The target is a bacterial DUF2867 domain-containing protein. Its site is mostly helical, with hydrophobic side chains and glycines lying among many arginines.

Target sequence: MANDIAILEATGPGRTIQVPLEQLPAIDEHAIEVDATAEASWNALFPTLVRSFGSRGAHRYAEHVGASVTVAEGDLRHPGGTLPGFTVIRAIEPVMLALAGRHRFAEYAIVFRIDLLPGQRSQVRLETRADFRGRRGRLYRTGVIGTRGHVILVNRMLRAIKRRAETGVNDS

The starting design is a 78-residue minibinder: DDDDDDDSFDRFMNAELDLATLFADYIRRRSSGDGGEDALEELIDFVEDARDNDGGDDEDIQAFFQREISFLERLLRQ

A model of the two together, with the target as the first chain:
């Protein structure tokens, strides 16, 4: 009774997930070591997210699947900022950034965590969580997750974060 | 692994988004009993074209498109 309502109200505009982030089923987690500081890796997240999820194709997809959020608004560095299909629900610079969303087939989240490594290096982890509902949601999961397209996407995003952090493209 | 592949990334991302969109459309049409098999055949054609045009020489991307084609063909047989 109380948990669903309190969680929705606490996650910001759009009420993008109905359950606590930690209760969404874990799908997988991927990681990459970055030869740059945690702060550089943190700053590299945002242009990578915009490139990956802020495209015209992402807008069309988000609208087509009935995502609760279909536009990019606000500041992604803080809870409440959005991209097509996603809302930032948690941001703890430079340690953790969580984005969540919901559409016709699923309630989902992606969670970036940045670990400090010796020698002014860092590790970026990207965890995917999702709950697919009903027979249509399970079919959608098979076509999107079971064929491992998301794995290619996630690893390319992680490589882009690494590249941006190591080249200093994100000085600000 | 550290190569600059922005164009390859964009092509794969766009193909993946289009695939997901077409697959969502197939699920909707299948559920309403309206043209599901036609939508599935169009989707198979799309993925075969994406494999040939957007997969390049990347083995992981080629394998992904092959898994998707295999999955869609199994659905078509049902």
């Amino acid at each position: 009774m109380a948990n669903d309502i309190a969680i929705l109200e606490a996650t910001g505009p759009g009420r993008t997930i109905q359950v606590p982030l930690e209760q969404l089923p874990a799908i997988d987690e991927h990681a990459i070591e970055v030869d740059a500081t945690a702060e550089a890796s943190w700053n590299a997240l945002f242009p990578t997210l915009v490139r990956s999820f802020g495209s015209r194709g992402a807008h069309r997809y988000a609208e087509h699947v009935g995502a609760s959020v279909t536009v990019a608004e606000g500041d992604l560095r803080h809870p409440g900022g959005t991209l097509p299909g996603f809302t930032v629900i948690r941001a703890i610079e430079p340690v953790m950034l969580a984005l969540a969303g919901r559409h016709r087939f699923a309630e989902y989240a992606i969670v970036f965590r940045i670990d400090l490594l010796p020698g002014q290096r860092s590790q970026v982890r990207l965890e995917t969580r999702a709950d697919f509902r009903g027979r249509r949601g399970r079919l959608y999961r098979t076509g999107v997750i079971g064929t491992r397209g998301h794995v290619i996407l996630v690893n390319r995003m992680l490589r882009a974060i690494k590249r941006r952090a190591e080249t200093g493209v994100n000085d600000s | 692994d550290d190569d600059d592949d922005d164009d390859s990334f964009d092509r794969f991302m766009n193909a993946e988004l289009d695939l997901a969109t077409l697959f969502a459309d197939y699920i909707r049409r299948r559920s309403s009993g309206d043209g599901g098999e036609d939508a599935l055949e169009e989707l198979i054609d799309f993925v075969e074209d994406a494999r040939d045009n957007d997969g390049g020489d990347d083995e992981d991307i080629q394998a992904f498109f092959q898994r998707e084609i295999s999955f869609l063909e199994r659905l078509l047989r049902q």

All structures and binding effects described here come from a prediction model, not from laboratory tests.

The binder's first helix runs from target R51 past Y61 to F105 and L139, while its third helix lies along target T142 to I152. Replacements always name binder residues, and each variant is made from the best design so far.

In the starting design, I27 rests against target F105, R136, L139 and Y140, D58 forms a salt bridge with target R156, and S8 and Y26 graze the surface. True or false: with S8→D/Y26→M/I27→R/D58→G, the binder no longer binds as well?

True, it is predicted to bind less well. The variant cannot be placed reliably, so its contacts are unknown. Putting a charge into a largely hydrophobic patch beside target R136 and removing a salt bridge are both plausible causes.

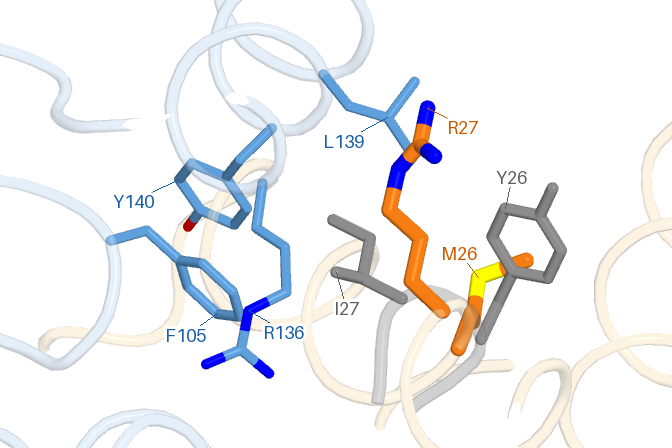
I27→R and Y26→M are laid onto the earlier pose near target F105, R136, L139 and Y140, with old side chains gray, new ones orange and target residues blue. Each close-up shows one of several predicted models, with close polar atoms joined by dashes; the text follows the consensus of the predictions, so the two can differ.

Binder F64, in the third helix, lies against target T147, G149 and I152. Does F64→Y leave binding intact?

Yes, and predicted binding improves greatly. Tyrosine keeps those contacts and adds target R148, suggesting that a ring with a polar tip suits this partly polar surface. Y64 is carried forward.

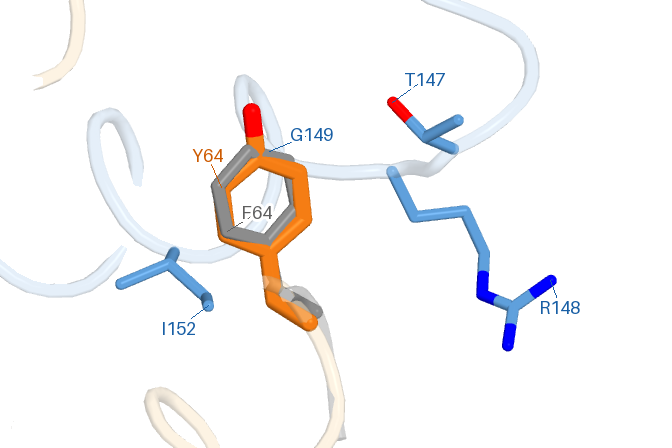
F64→Y is shown with target T147, R148, G149 and I152.

One turn along, binder E68 touches target T147 and hydrogen-bonds to it. True or false: E68→N changes binding very little?

False; modelled binding deteriorates. Asparagine still touches T147 but loses the hydrogen bond, perhaps because it is shorter. Binder E16 gains contact with target G149, while T21 loses its backbone hydrogen bond to target H64 and I61 leaves target I152, so the cost may not be purely local.

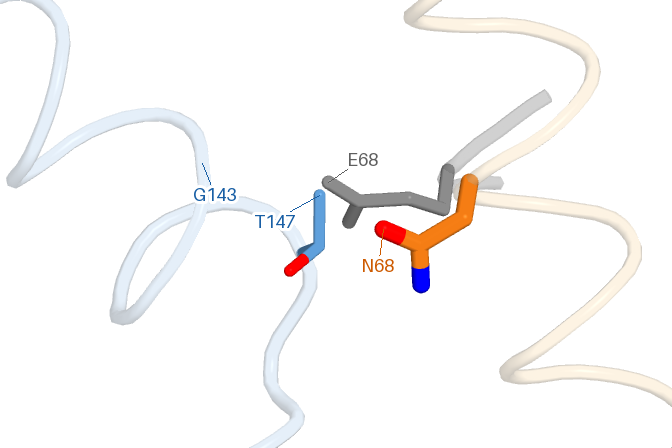
E68→N is shown with target G143 and T147.

Binder A20, in the first helix, sits against target Y61. Is the A20→E variant a stronger binder than the best design so far?

No, it is predicted to be weaker. Glutamate keeps the contact, hydrogen-bonds to Y61 and reaches target V144, so contacts alone do not explain the loss. Partly burying a charge may cost more than the new bond repays.

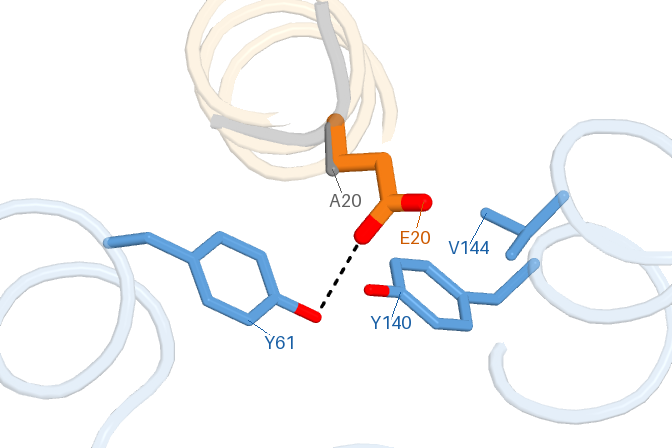
A20→E is shown with target Y61, Y140 and V144.

Binder R67 hydrogen-bonds to the backbone of target T147 and leans on target R148 despite their like charges; its neighbor E68 also bonds to T147. Does binding get worse or better with R67→H/E68→F?

Much worse, the model predicts. H67 only brushes the target, and F68 touches T147 without a hydrogen bond. Binder F9 and I61 lose contacts too, although F12 gains one. Losing both bonds to T147 may be responsible, but neither replacement is tested alone.

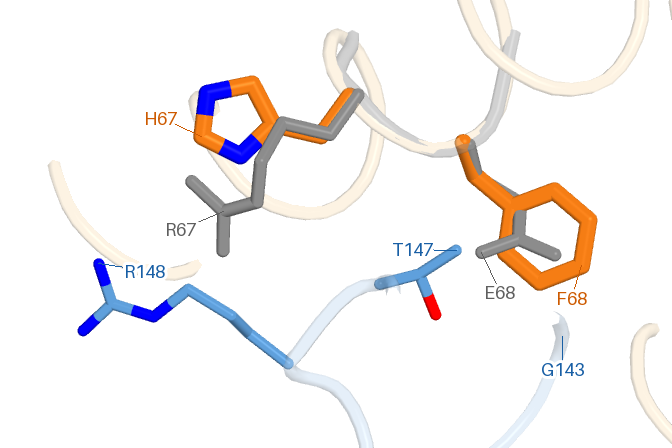
R67→H/E68→F is shown with target G143, T147 and R148.

Binder E16 grazes target G149, Y26 grazes target L139, L75 rests on that same leucine, and R67 holds the target backbone. Might E16→Y/Y26→I/R67→A/L75→F make a weaker binder?

Yes, a weaker binder is predicted. Y16 hydrogen-bonds to the backbone of target V144 and H150 and touches G149 and L153. F75 stays on target L139, but I26 and R30 lose touch with it, and A67 gives up the bond to target T147. These losses may outweigh the gains.

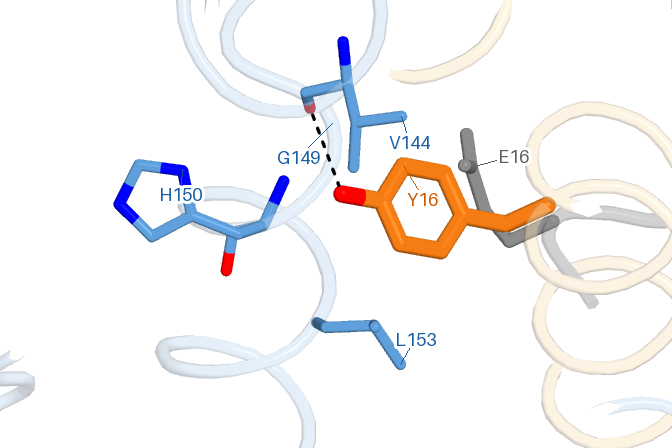
E16→Y is shown with target V144, G149, H150 and L153.

Binder I27 nestles among target F105, R136, L139 and Y140, while E68 bonds to target T147. True or false: with I27→M/E68→H, the binder falls short of the best design so far?

True, computed binding is far poorer. Methionine keeps the same partners, and histidine still touches T147 while hydrogen-bonding to the backbone of target G143 instead. The contacts do not explain so large a drop.

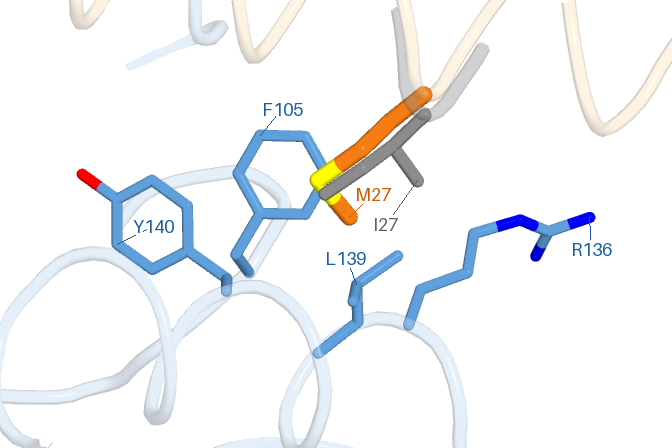
I27→M is shown with target F105, R136, L139 and Y140.

Binder L17, in the first helix, covers target G57, A58 and Y61. Does L17→I leave binding intact?

No, it impairs predicted binding. Isoleucine keeps G57 and A58 but misses Y61, and binder T21 loses its backbone hydrogen bond to target H64. A side chain that branches closer to the backbone probably spans this patch less well.

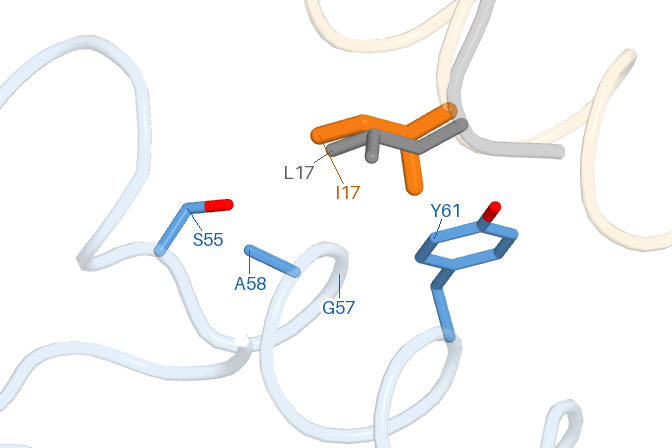
L17→I is shown with target S55, G57, A58 and Y61.

The best design so far thus retains L17 on target G57, A58 and Y61, and E68 on target T147. True or false: L17→F/E68→V changes binding very little?

False; modelled binding improves. F17 keeps leucine's partners and adds target S52 and F53, while V68 touches T147 without a hydrogen bond, so that bond is dispensable here. The broader ring plausibly fills its patch better, though the credit cannot be divided. Both replacements are carried forward.

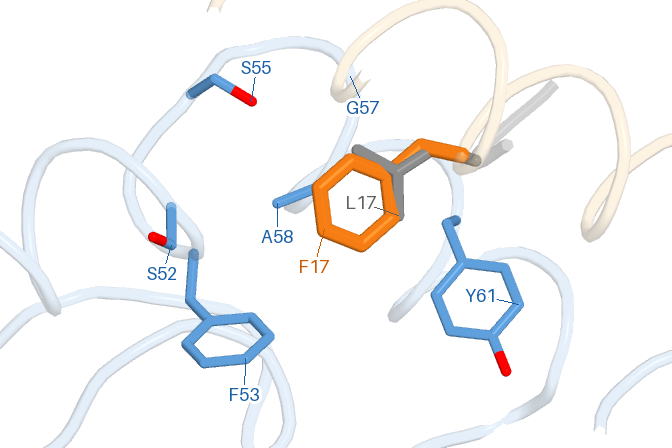
L17→F is shown with target S52, F53, S55, G57, A58 and Y61.

Along the first helix, S8 skims target R156, while A20, T21 and R30 meet target Y61, H64 and L139, respectively. Is the S8→A/A20→P/T21→I/R30→L variant a stronger binder?

No, it is expected to be far weaker, and no dependable bound arrangement emerges. Proline is a likely culprit among the four, since it lacks the backbone hydrogen that a helix needs for its internal bonding.

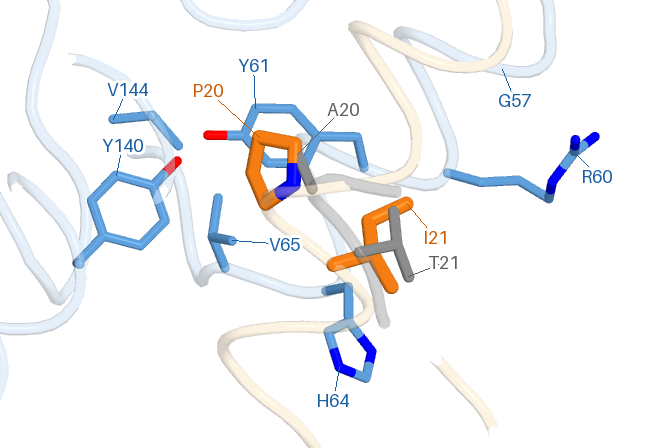
T21→I and A20→P are laid onto the earlier pose near target G57, R60, Y61, H64, V65, Y140 and V144.

Binder D3, in a loop, has no lasting target contact, D10 pairs with target R51, F17 covers the patch from target S52 to Y61, and A20 also touches Y61. Does binding get worse or better with D3→E/D10→S/F17→P/A20→P?

Far worse, according to the prediction, and the binder's placement is again uncertain. Two prolines probably distort the first helix, on top of the removal of an aromatic ring and a salt-bridging acid.

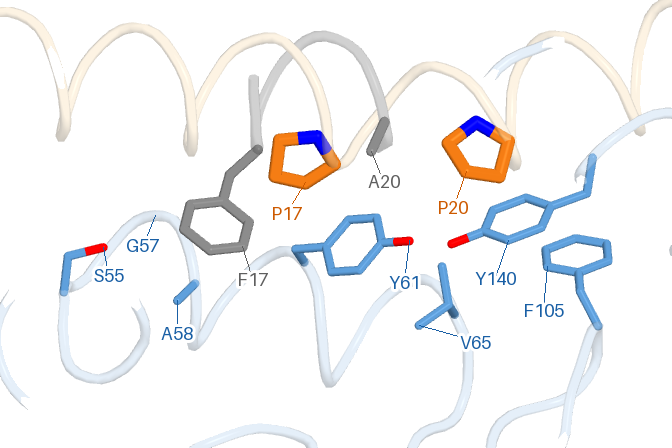
F17→P and A20→P are shown with target S55, G57, A58, Y61, V65, F105 and Y140.

Binder E16 now has no stable partner, while R67 still bonds to the backbone of target T147 and touches R148. Might E16→F/R67→N weaken the binder?

Yes, predicted binding is weaker. F16 reaches target G149 and L153, and N67 preserves the backbone bond. However, N67 no longer touches target R148, and F17 loses target S52. Arginine's long side chain may contribute more than its hydrogen bond, or the new ring may disturb nearby packing.

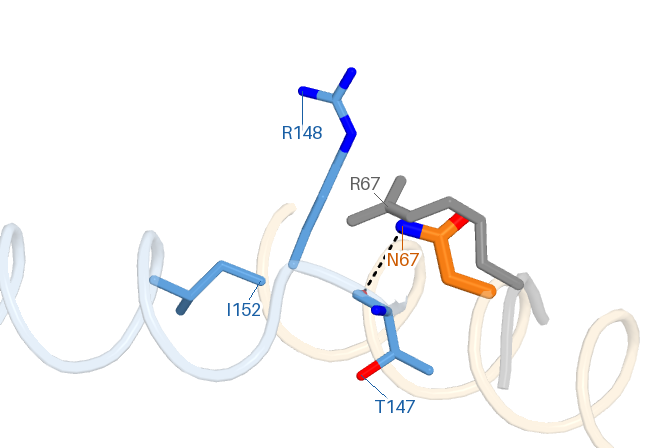
R67→N is shown with target T147, R148 and I152.

Binder D5, in a loop, forms a salt bridge with target R51. In the helices, N14 grazes target S55, R28 has no settled contact, and D60 grazes target I152. True or false: with D5→R/N14→E/R28→D/D60→E, the binder no longer binds as well?

False; it is predicted to bind better. E14 hydrogen-bonds to target S55, D28 forms salt bridges with target R104 and R136, and E60 lies on target I152 while pairing with R156 and R159. R5 loses the bridge to R51, and binder L75 leaves target L139. Better charge matching probably outweighs those losses, and all four replacements are carried forward.

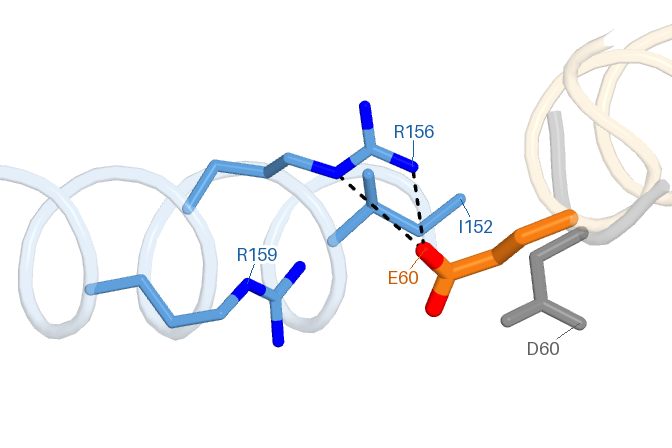
D60→E is shown with target I152, R156 and R159.

Binder F71, in the third helix, lies across target T142, G143 and T147. Does F71→L leave binding intact?

Yes, computed binding is essentially untouched. Leucine keeps only T142, but binder L75 regains target L139, which may compensate. With no clear gain, F71 stays.

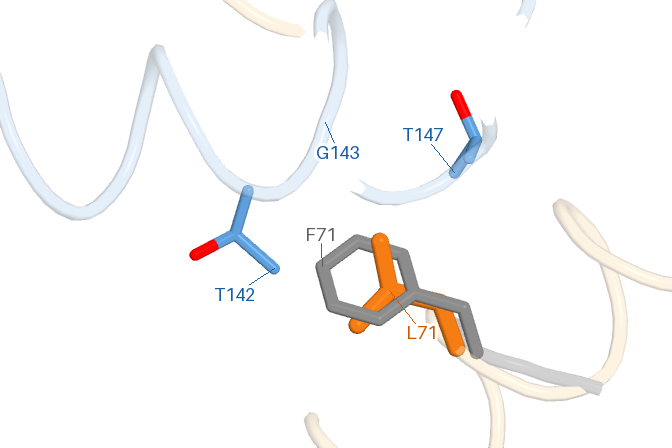
F71→L is shown with target T142, G143 and T147.

Binder D10 pairs with target R51, F17 covers target F53, G57, A58 and Y61, A20 touches Y61, and F23 rests on target L139, Y140 and G143. True or false: D10→M/F17→I/A20→L/F23→H changes binding very little?

False; predicted binding deteriorates. M10 touches R51 without a salt bridge, I17 loses F53 and Y61, L20 stays on Y61, and H23 trades packing against L139 for a bond to its backbone. Binder D6 and E14 also lose hydrogen bonds. Isoleucine's poor coverage echoes L17→I, but any of the four may contribute.

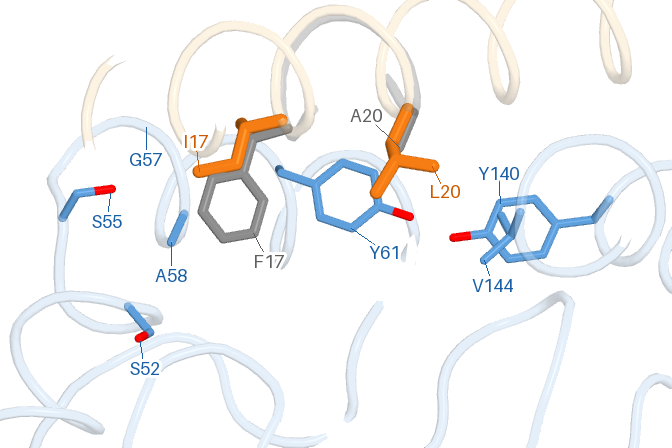
F17→I and A20→L are shown with target S52, S55, G57, A58, Y61, Y140 and V144.

The best design overall carries D5→R/N14→E/L17→F/R28→D/D60→E/F64→Y/E68→V. It is predicted to bind far better than the start, with a confidently modelled interface.

Final sequence: DDDDRDDSFDRFMEAEFDLATLFADYIDRRSSGDGGEDALEELIDFVEDARDNDGGDDEEIQAYFQRVISFLERLLRQ

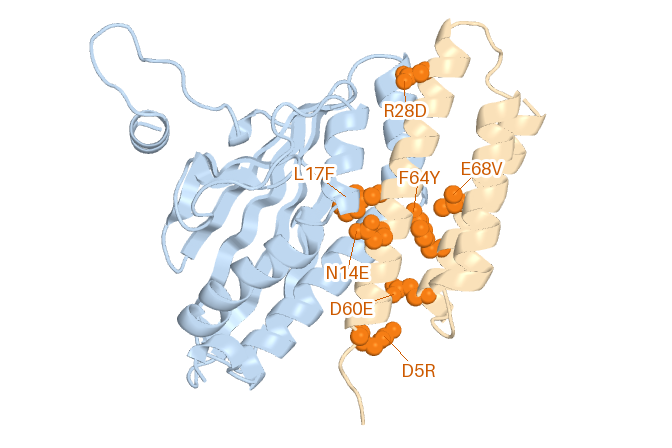
The final complex is shown with the target pale blue, the binder pale orange and side chains that differ from the start as orange spheres.

The predictions favor a hydrophobic center bordered by acids. On the binder's first helix, that means an aromatic F17 over target F53 to Y61, a small A20 against Y61, and nonpolar F23 and I27 by target L139 and Y140. Binder F9, F12 and M13 extend this face but are never varied.

On the third helix, the predictions favor Y64, the only gain traced to a single replacement, and a long R67 bonded to the backbone of target T147. Valine is accommodated at position 68, and either phenylalanine or leucine serves at 71. Around the edge, binder D6, D10, D18, D28, D58 and E60 pair with target arginines.

The predictions argue against isoleucine at binder position 17, glutamate at 20 and asparagine at 68. On the less direct evidence of combined replacements, they also discourage prolines in the first helix, arginine at 27, rings at 68 and giving up R67.